Reshaping a helical minibinder against a restriction endonuclease

The target is a bacterial restriction endonuclease, or possibly one domain of it. Its binding site is a largely hydrophobic surface of helices, bordered by strands and loops that carry some charged side chains.

Target sequence: MINWQYFPKSDKIPSHLSELVEVFENHKEKIASENHQFSSDEVLTRLRDGFELIGYKVEKSKKRVDKIQVPVLFGRNGKLDKYFEADGLNEEFKTIIEVEAGRAVANYQFLKDLFQASVMHDIEYLVIAVRNIYKSGRDFEKVISFLDTLYASNRLKLPLSGILIIGY

Starting binder, 78 residues: DDNEDELFEIFEDFMEIEFIIRLIVDFIRNAGGGGGENKEEVEKIIDELFDALIEKINSLLKKIKKFRRRIRRERRRQ

All structures and shifts in binding described here are computed predictions, with no laboratory measurement behind them. The binder's first helix runs from Phe8, on the target's strands, through Phe19, Leu23 and Phe27, which cover the surface around target Phe115 and Phe146. Its second helix lies against target Tyr108 and Phe146. Each round alters the working design, the best binder so far, and its changes are kept only if predicted binding improves on that design.

The first round, p.Asn30Ala, leaves predicted binding essentially unchanged. Binder Asn30 rests against target Ser153, which alanine scarcely reaches, while binder Asp26 gains contact with target Arg155. The amide appears dispensable.

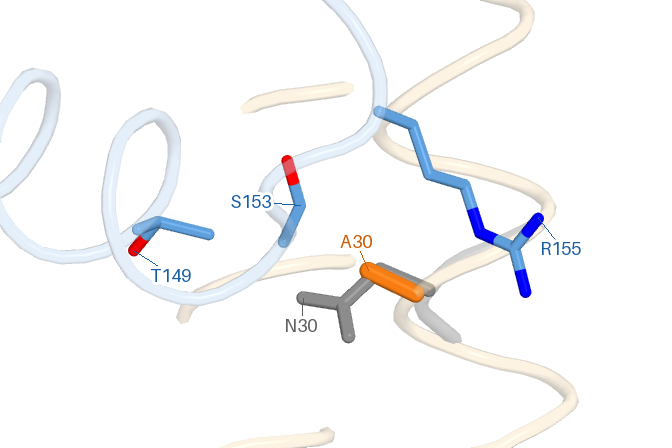
The p.Asn30Ala change, old side chain gray and new orange, with target Thr149, Ser153 and Arg155 in blue. These views use one predicted model apiece and draw its polar contacts as dashes; the text follows the consensus of the predictions, so the two can differ.

With p.Phe8Lys, predicted binding is reduced. The binder's ring lies against target Lys82 and Phe84, and the variant cannot be placed reliably. Lysine probably sacrifices aromatic packing while bringing like charges together.

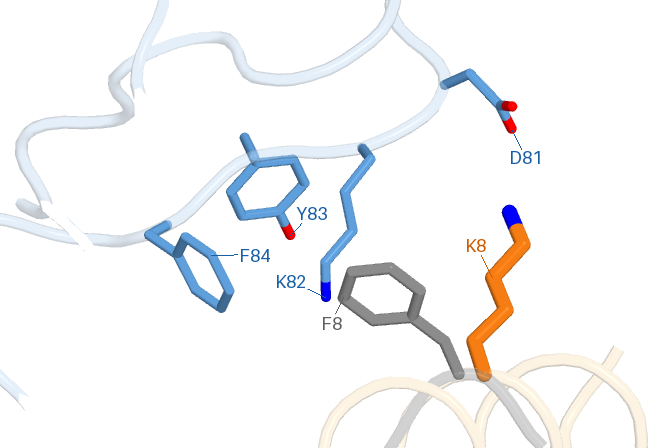
The p.Phe8Lys change beside target Lys82 and Phe84.

At the same position, p.Phe8Tyr reduces predicted binding and leaves the complex uncertain. The ring is retained, so the added hydroxyl may fit poorly against the target's strands.

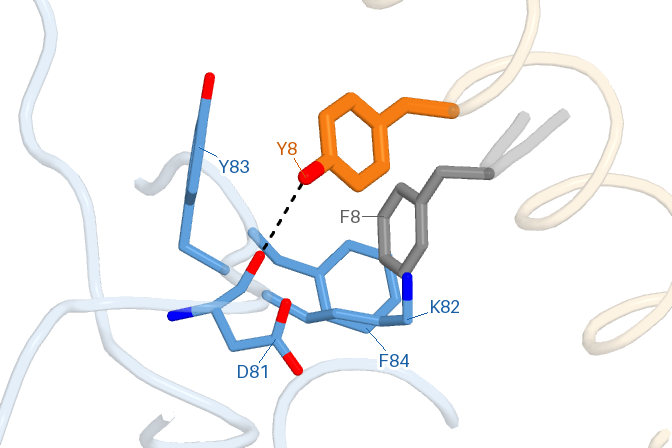
The p.Phe8Tyr change beside target Lys82 and Phe84.

The combination p.Phe19Leu/p.Arg29Gln/p.Leu49Ile reduces predicted binding. Originally, binder Phe19 meets target Leu114, Phe115 and Leu158, binder Arg29 makes a backbone hydrogen bond with target Arg155, and binder Leu49 touches target Tyr108 and Phe146. No dependable arrangement emerges afterwards. Poorer hydrophobic filling is plausible, but no single change can be blamed.

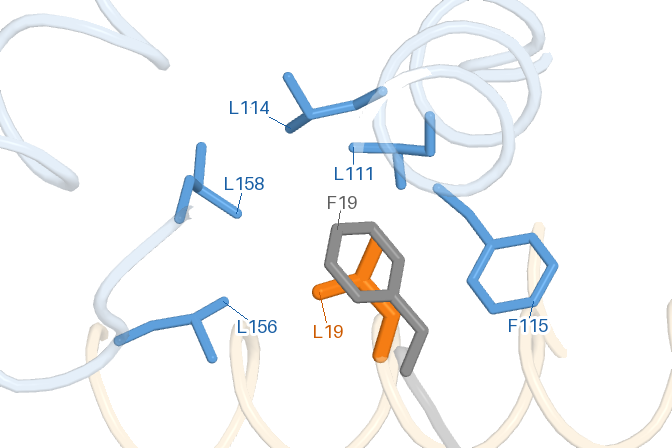
The p.Phe19Leu change among target Leu114, Phe115 and Leu158.

For p.Phe27Leu/p.Leu49Phe, predicted binding is reduced. Binder Phe27 covers target Phe146, Thr149 and Leu150, while binder Leu49 reaches the same phenylalanine from the second helix. The variant's position is unresolved, suggesting that ring and branched chain cannot simply trade places.

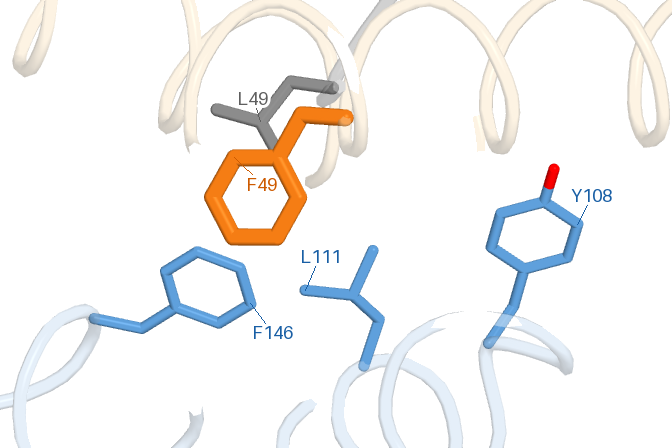
The p.Leu49Phe change near target Tyr108, Leu111 and Phe146.

Next, p.Phe19Glu/p.Phe27Tyr/p.Glu41Gln reduces predicted binding. The changes affect two of the binder's packed rings and its Glu41, which hydrogen-bonds to target Ser145. The new contacts are uncertain; the cost of burying a carboxylate at position 19 is a likely, though unisolated, cause.

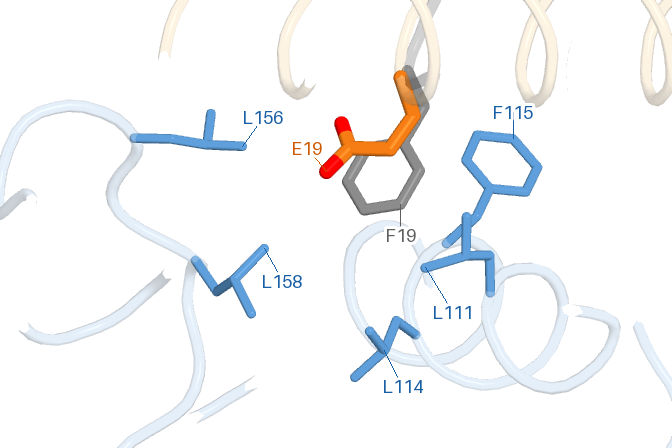
The p.Phe19Glu change, overlaid on the earlier pose, near target Leu114 and Phe115.

After p.Phe8Glu/p.Glu16Asp/p.Glu48Val, predicted binding is reduced, with no trustworthy placement. The binder loses its ring at position 8, shortens the side chain beside target Lys112, and gives up the Glu48 carboxylate that hydrogen-bonds to target Tyr108. Any of these could contribute.

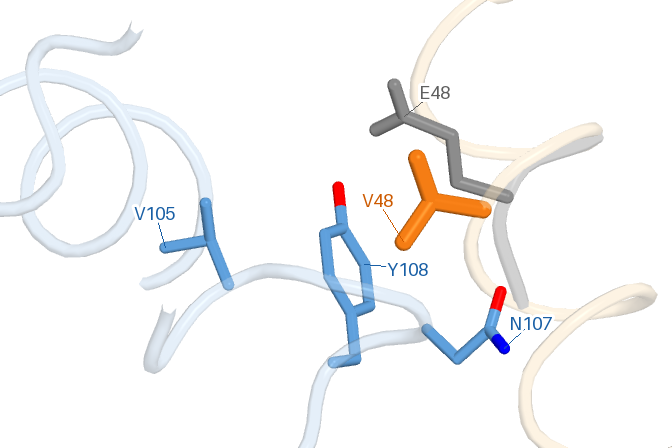
The p.Glu48Val change, overlaid on the earlier pose, near target Asn107 and Tyr108.

The pair p.Glu16Tyr/p.Glu41Asp leaves predicted binding about the same. Binder Glu16 touches only target Lys112, whereas tyrosine also reaches Leu111 and Phe115. Binder Asp41, however, loses the hydrogen bond to target Ser145. Elsewhere, a salt bridge to target Lys82 appears and a hydrogen bond to target Gln116 disappears, so gains and losses may cancel. The starting binder remains the working design.

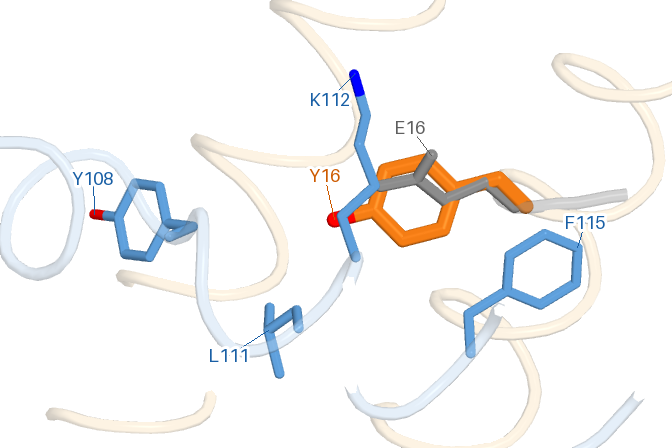
The p.Glu16Tyr change beside target Leu111, Lys112 and Phe115.

With p.Glu16Tyr/p.Ala52Leu, predicted binding is improved, and both changes enter the working design. Binder Tyr16 again spans target Leu111, Lys112 and Phe115, while binder Leu52 settles against target Tyr108, which alanine only grazes. Binder Glu12 gains a salt bridge to target Lys112, although binder Glu55 releases target Asn107. Broader nonpolar contact on both helices may explain the gain, but neither change is tested alone.

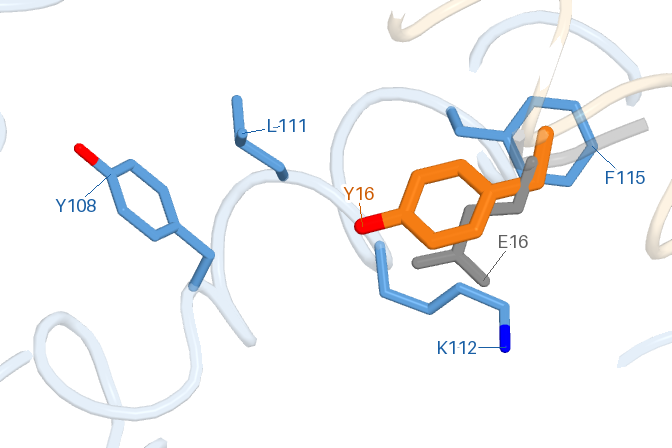
The p.Glu16Tyr change with target Tyr108, Leu111, Lys112 and Phe115.

The set p.Phe19Tyr/p.Arg22Val/p.Leu52Glu greatly reduces predicted binding. It adds a hydroxyl to the binder's central ring, shortens the side chain lying on target Leu156, and puts a charge where leucine meets target Tyr108. Polar groups may disrupt the hydrophobic packing, though the modelled complex is too uncertain to show this.

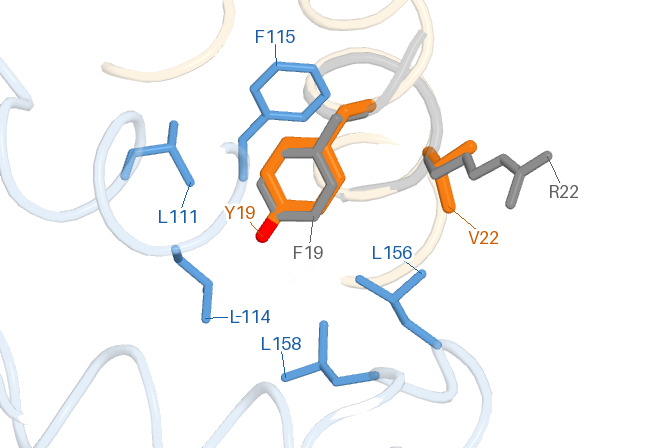
The p.Phe19Tyr/p.Arg22Val changes near target Phe115, Leu156 and Leu158.

Following p.Asp26Gly, predicted binding is effectively unchanged. Binder Asp26 hydrogen-bonds to target Ser153 and touches Leu156, whereas glycine makes no lasting contact. The aspartate seems to contribute little overall.

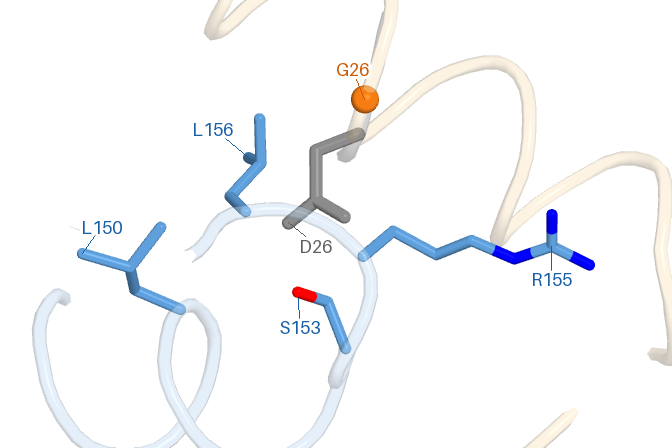
The p.Asp26Gly change beside target Ser153 and Leu156.

The charge reversals p.Glu12Arg/p.Glu41Lys leave predicted binding much as it is. Binder Arg12 keeps contact with target Phe84 but loses the salt bridge to Lys112, and binder Lys41 only brushes target Ser145 and Thr149. Neither glutamate's polar interaction appears essential.

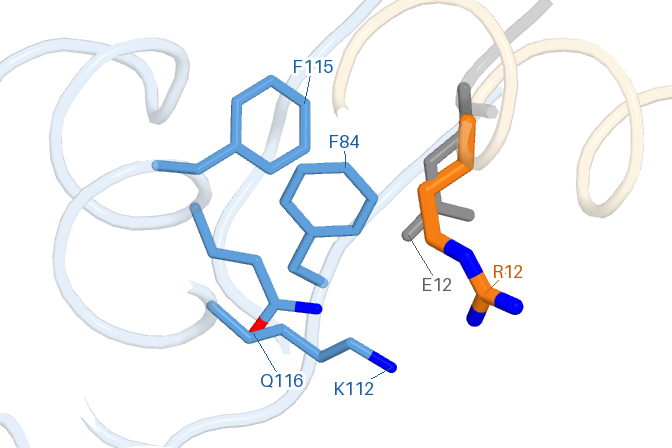
The p.Glu12Arg change near target Phe84 and Lys112.

With p.Tyr16Leu, predicted binding is reduced, and the binder has no well-defined placement. Leucine presumably cannot reproduce the ring's reach across target Leu111, Lys112 and Phe115, so hydrophobicity alone seems insufficient.

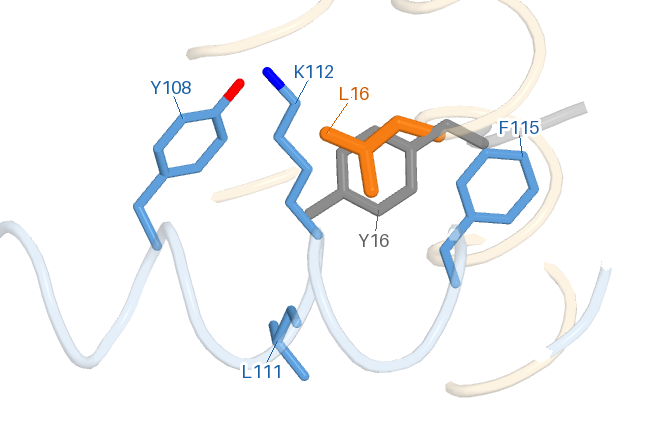
The p.Tyr16Leu change beside target Leu111, Lys112 and Phe115.

The single change p.Glu12Met improves predicted binding and is carried forward. Methionine keeps contact with target Phe84 while giving up the salt bridge to target Lys112, and binder Phe8 now also reaches target Val72. Since glutamate and arginine fare similarly, the latter in a paired change, this aromatic neighbourhood may prefer a flexible nonpolar chain to either charge.

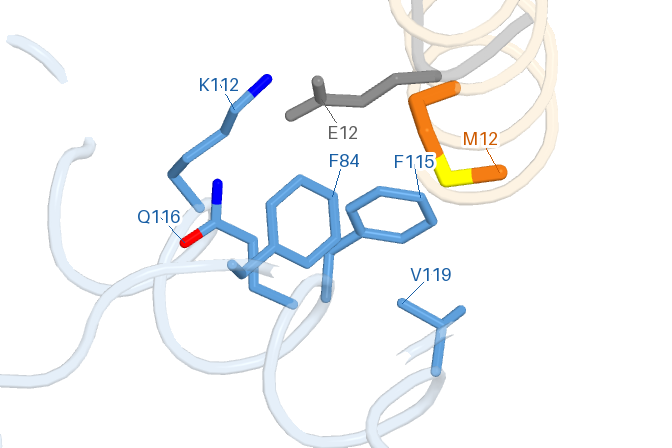
The p.Glu12Met change near target Phe84, Phe115 and Val119.

For p.Asp13Asn/p.Tyr16Ala, predicted binding is sharply reduced, and no reliable complex emerges. Binder Asp13 hardly reaches target Lys112, whereas binder Tyr16 lies broadly across that helix. Loss of the ring is the likelier cause, consistent with the leucine result.

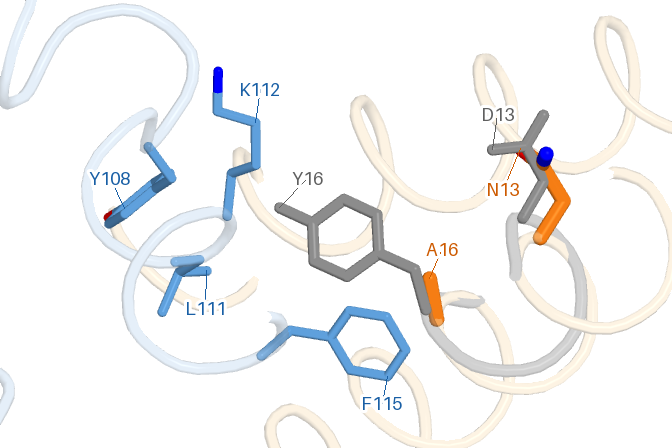
The p.Asp13Asn/p.Tyr16Ala changes near target Leu111, Lys112 and Phe115.

Making p.Phe14Leu leaves predicted binding roughly level. Neither side chain maintains contact with the target, which probably explains the tolerance.

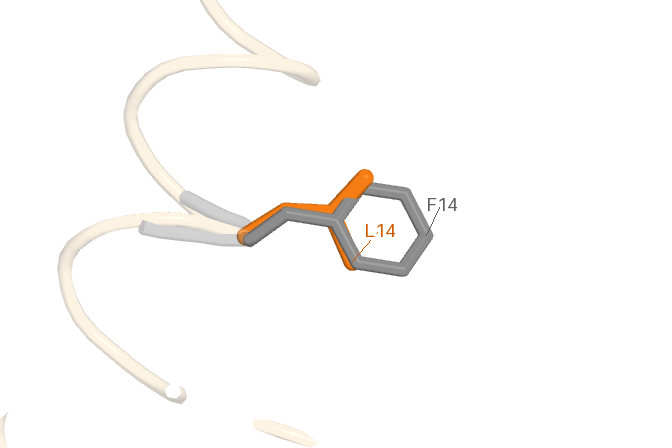
The p.Phe14Leu change, with no target residue close enough to draw.

With p.Leu23Val/p.Asp26Ile/p.Arg29Asp, predicted binding is improved, and all three changes are kept. Binder Val23 stays on target Phe146 and exchanges target Leu111 and Leu156 for Leu150. Binder Phe19 takes up the released leucines while leaving target Leu158. Binder Ile26 replaces a hydrogen bond with packing against target Leu150, Ser153, Arg155 and Leu156, and binder Asp29 forms a salt bridge with target Arg155, where two arginines previously met. Better packing and complementary charge are both plausible contributors, but their shares cannot be separated.

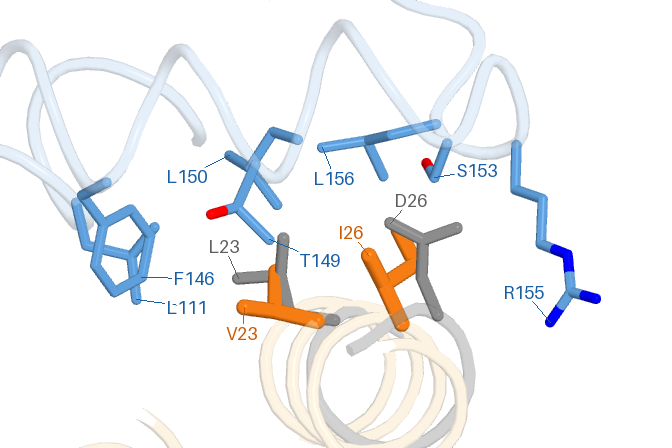
The p.Leu23Val/p.Asp26Ile changes among target Phe146, Leu150, Ser153 and Leu156.

This design, p.Glu12Met/p.Glu16Tyr/p.Leu23Val/p.Asp26Ile/p.Arg29Asp/p.Ala52Leu, is the best overall. Its predicted binding is greatly improved over the start, and its interface is modelled with confidence.

Final sequence: DDNEDELFEIFMDFMYIEFIIRVIVIFIDNAGGGGGENKEEVEKIIDELFDLLIEKINSLLKKIKKFRRRIRRERRRQ

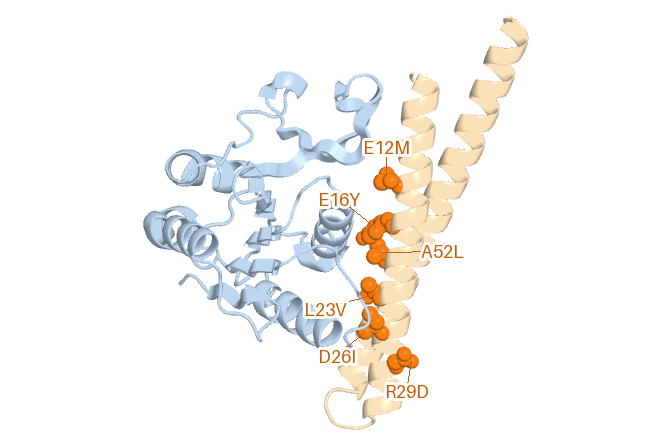
The final complex, target pale blue and binder pale orange, with side chains that differ from the start as orange spheres.

Against this target, the predictions favor a continuous nonpolar face along the binder's first helix. It comprises phenylalanine at 8 against the target's strands, methionine at 12 on target Phe84, tyrosine at 16 across target Lys112 and Phe115, and phenylalanines at 19 and 27 on the target's helices. Branched nonpolar residues at 23 and 26 are favored together with an acid at 29 facing target Arg155. On the second helix, leucines at 49 and 52 and a hydrogen-bonding glutamate at 48 surround target Tyr108. Of these preferences, only those at 8, 12 and 16 rest on single changes.

Binder positions 14, 30 and 41 appear tolerant of the substitutions tried. The predictions argue against lysine or tyrosine at 8, against trading the ring at 16 for an aliphatic chain and, on the evidence of combined changes, against shrinking the rings at 19 and 27 or placing polar groups at 19, 27 and 52.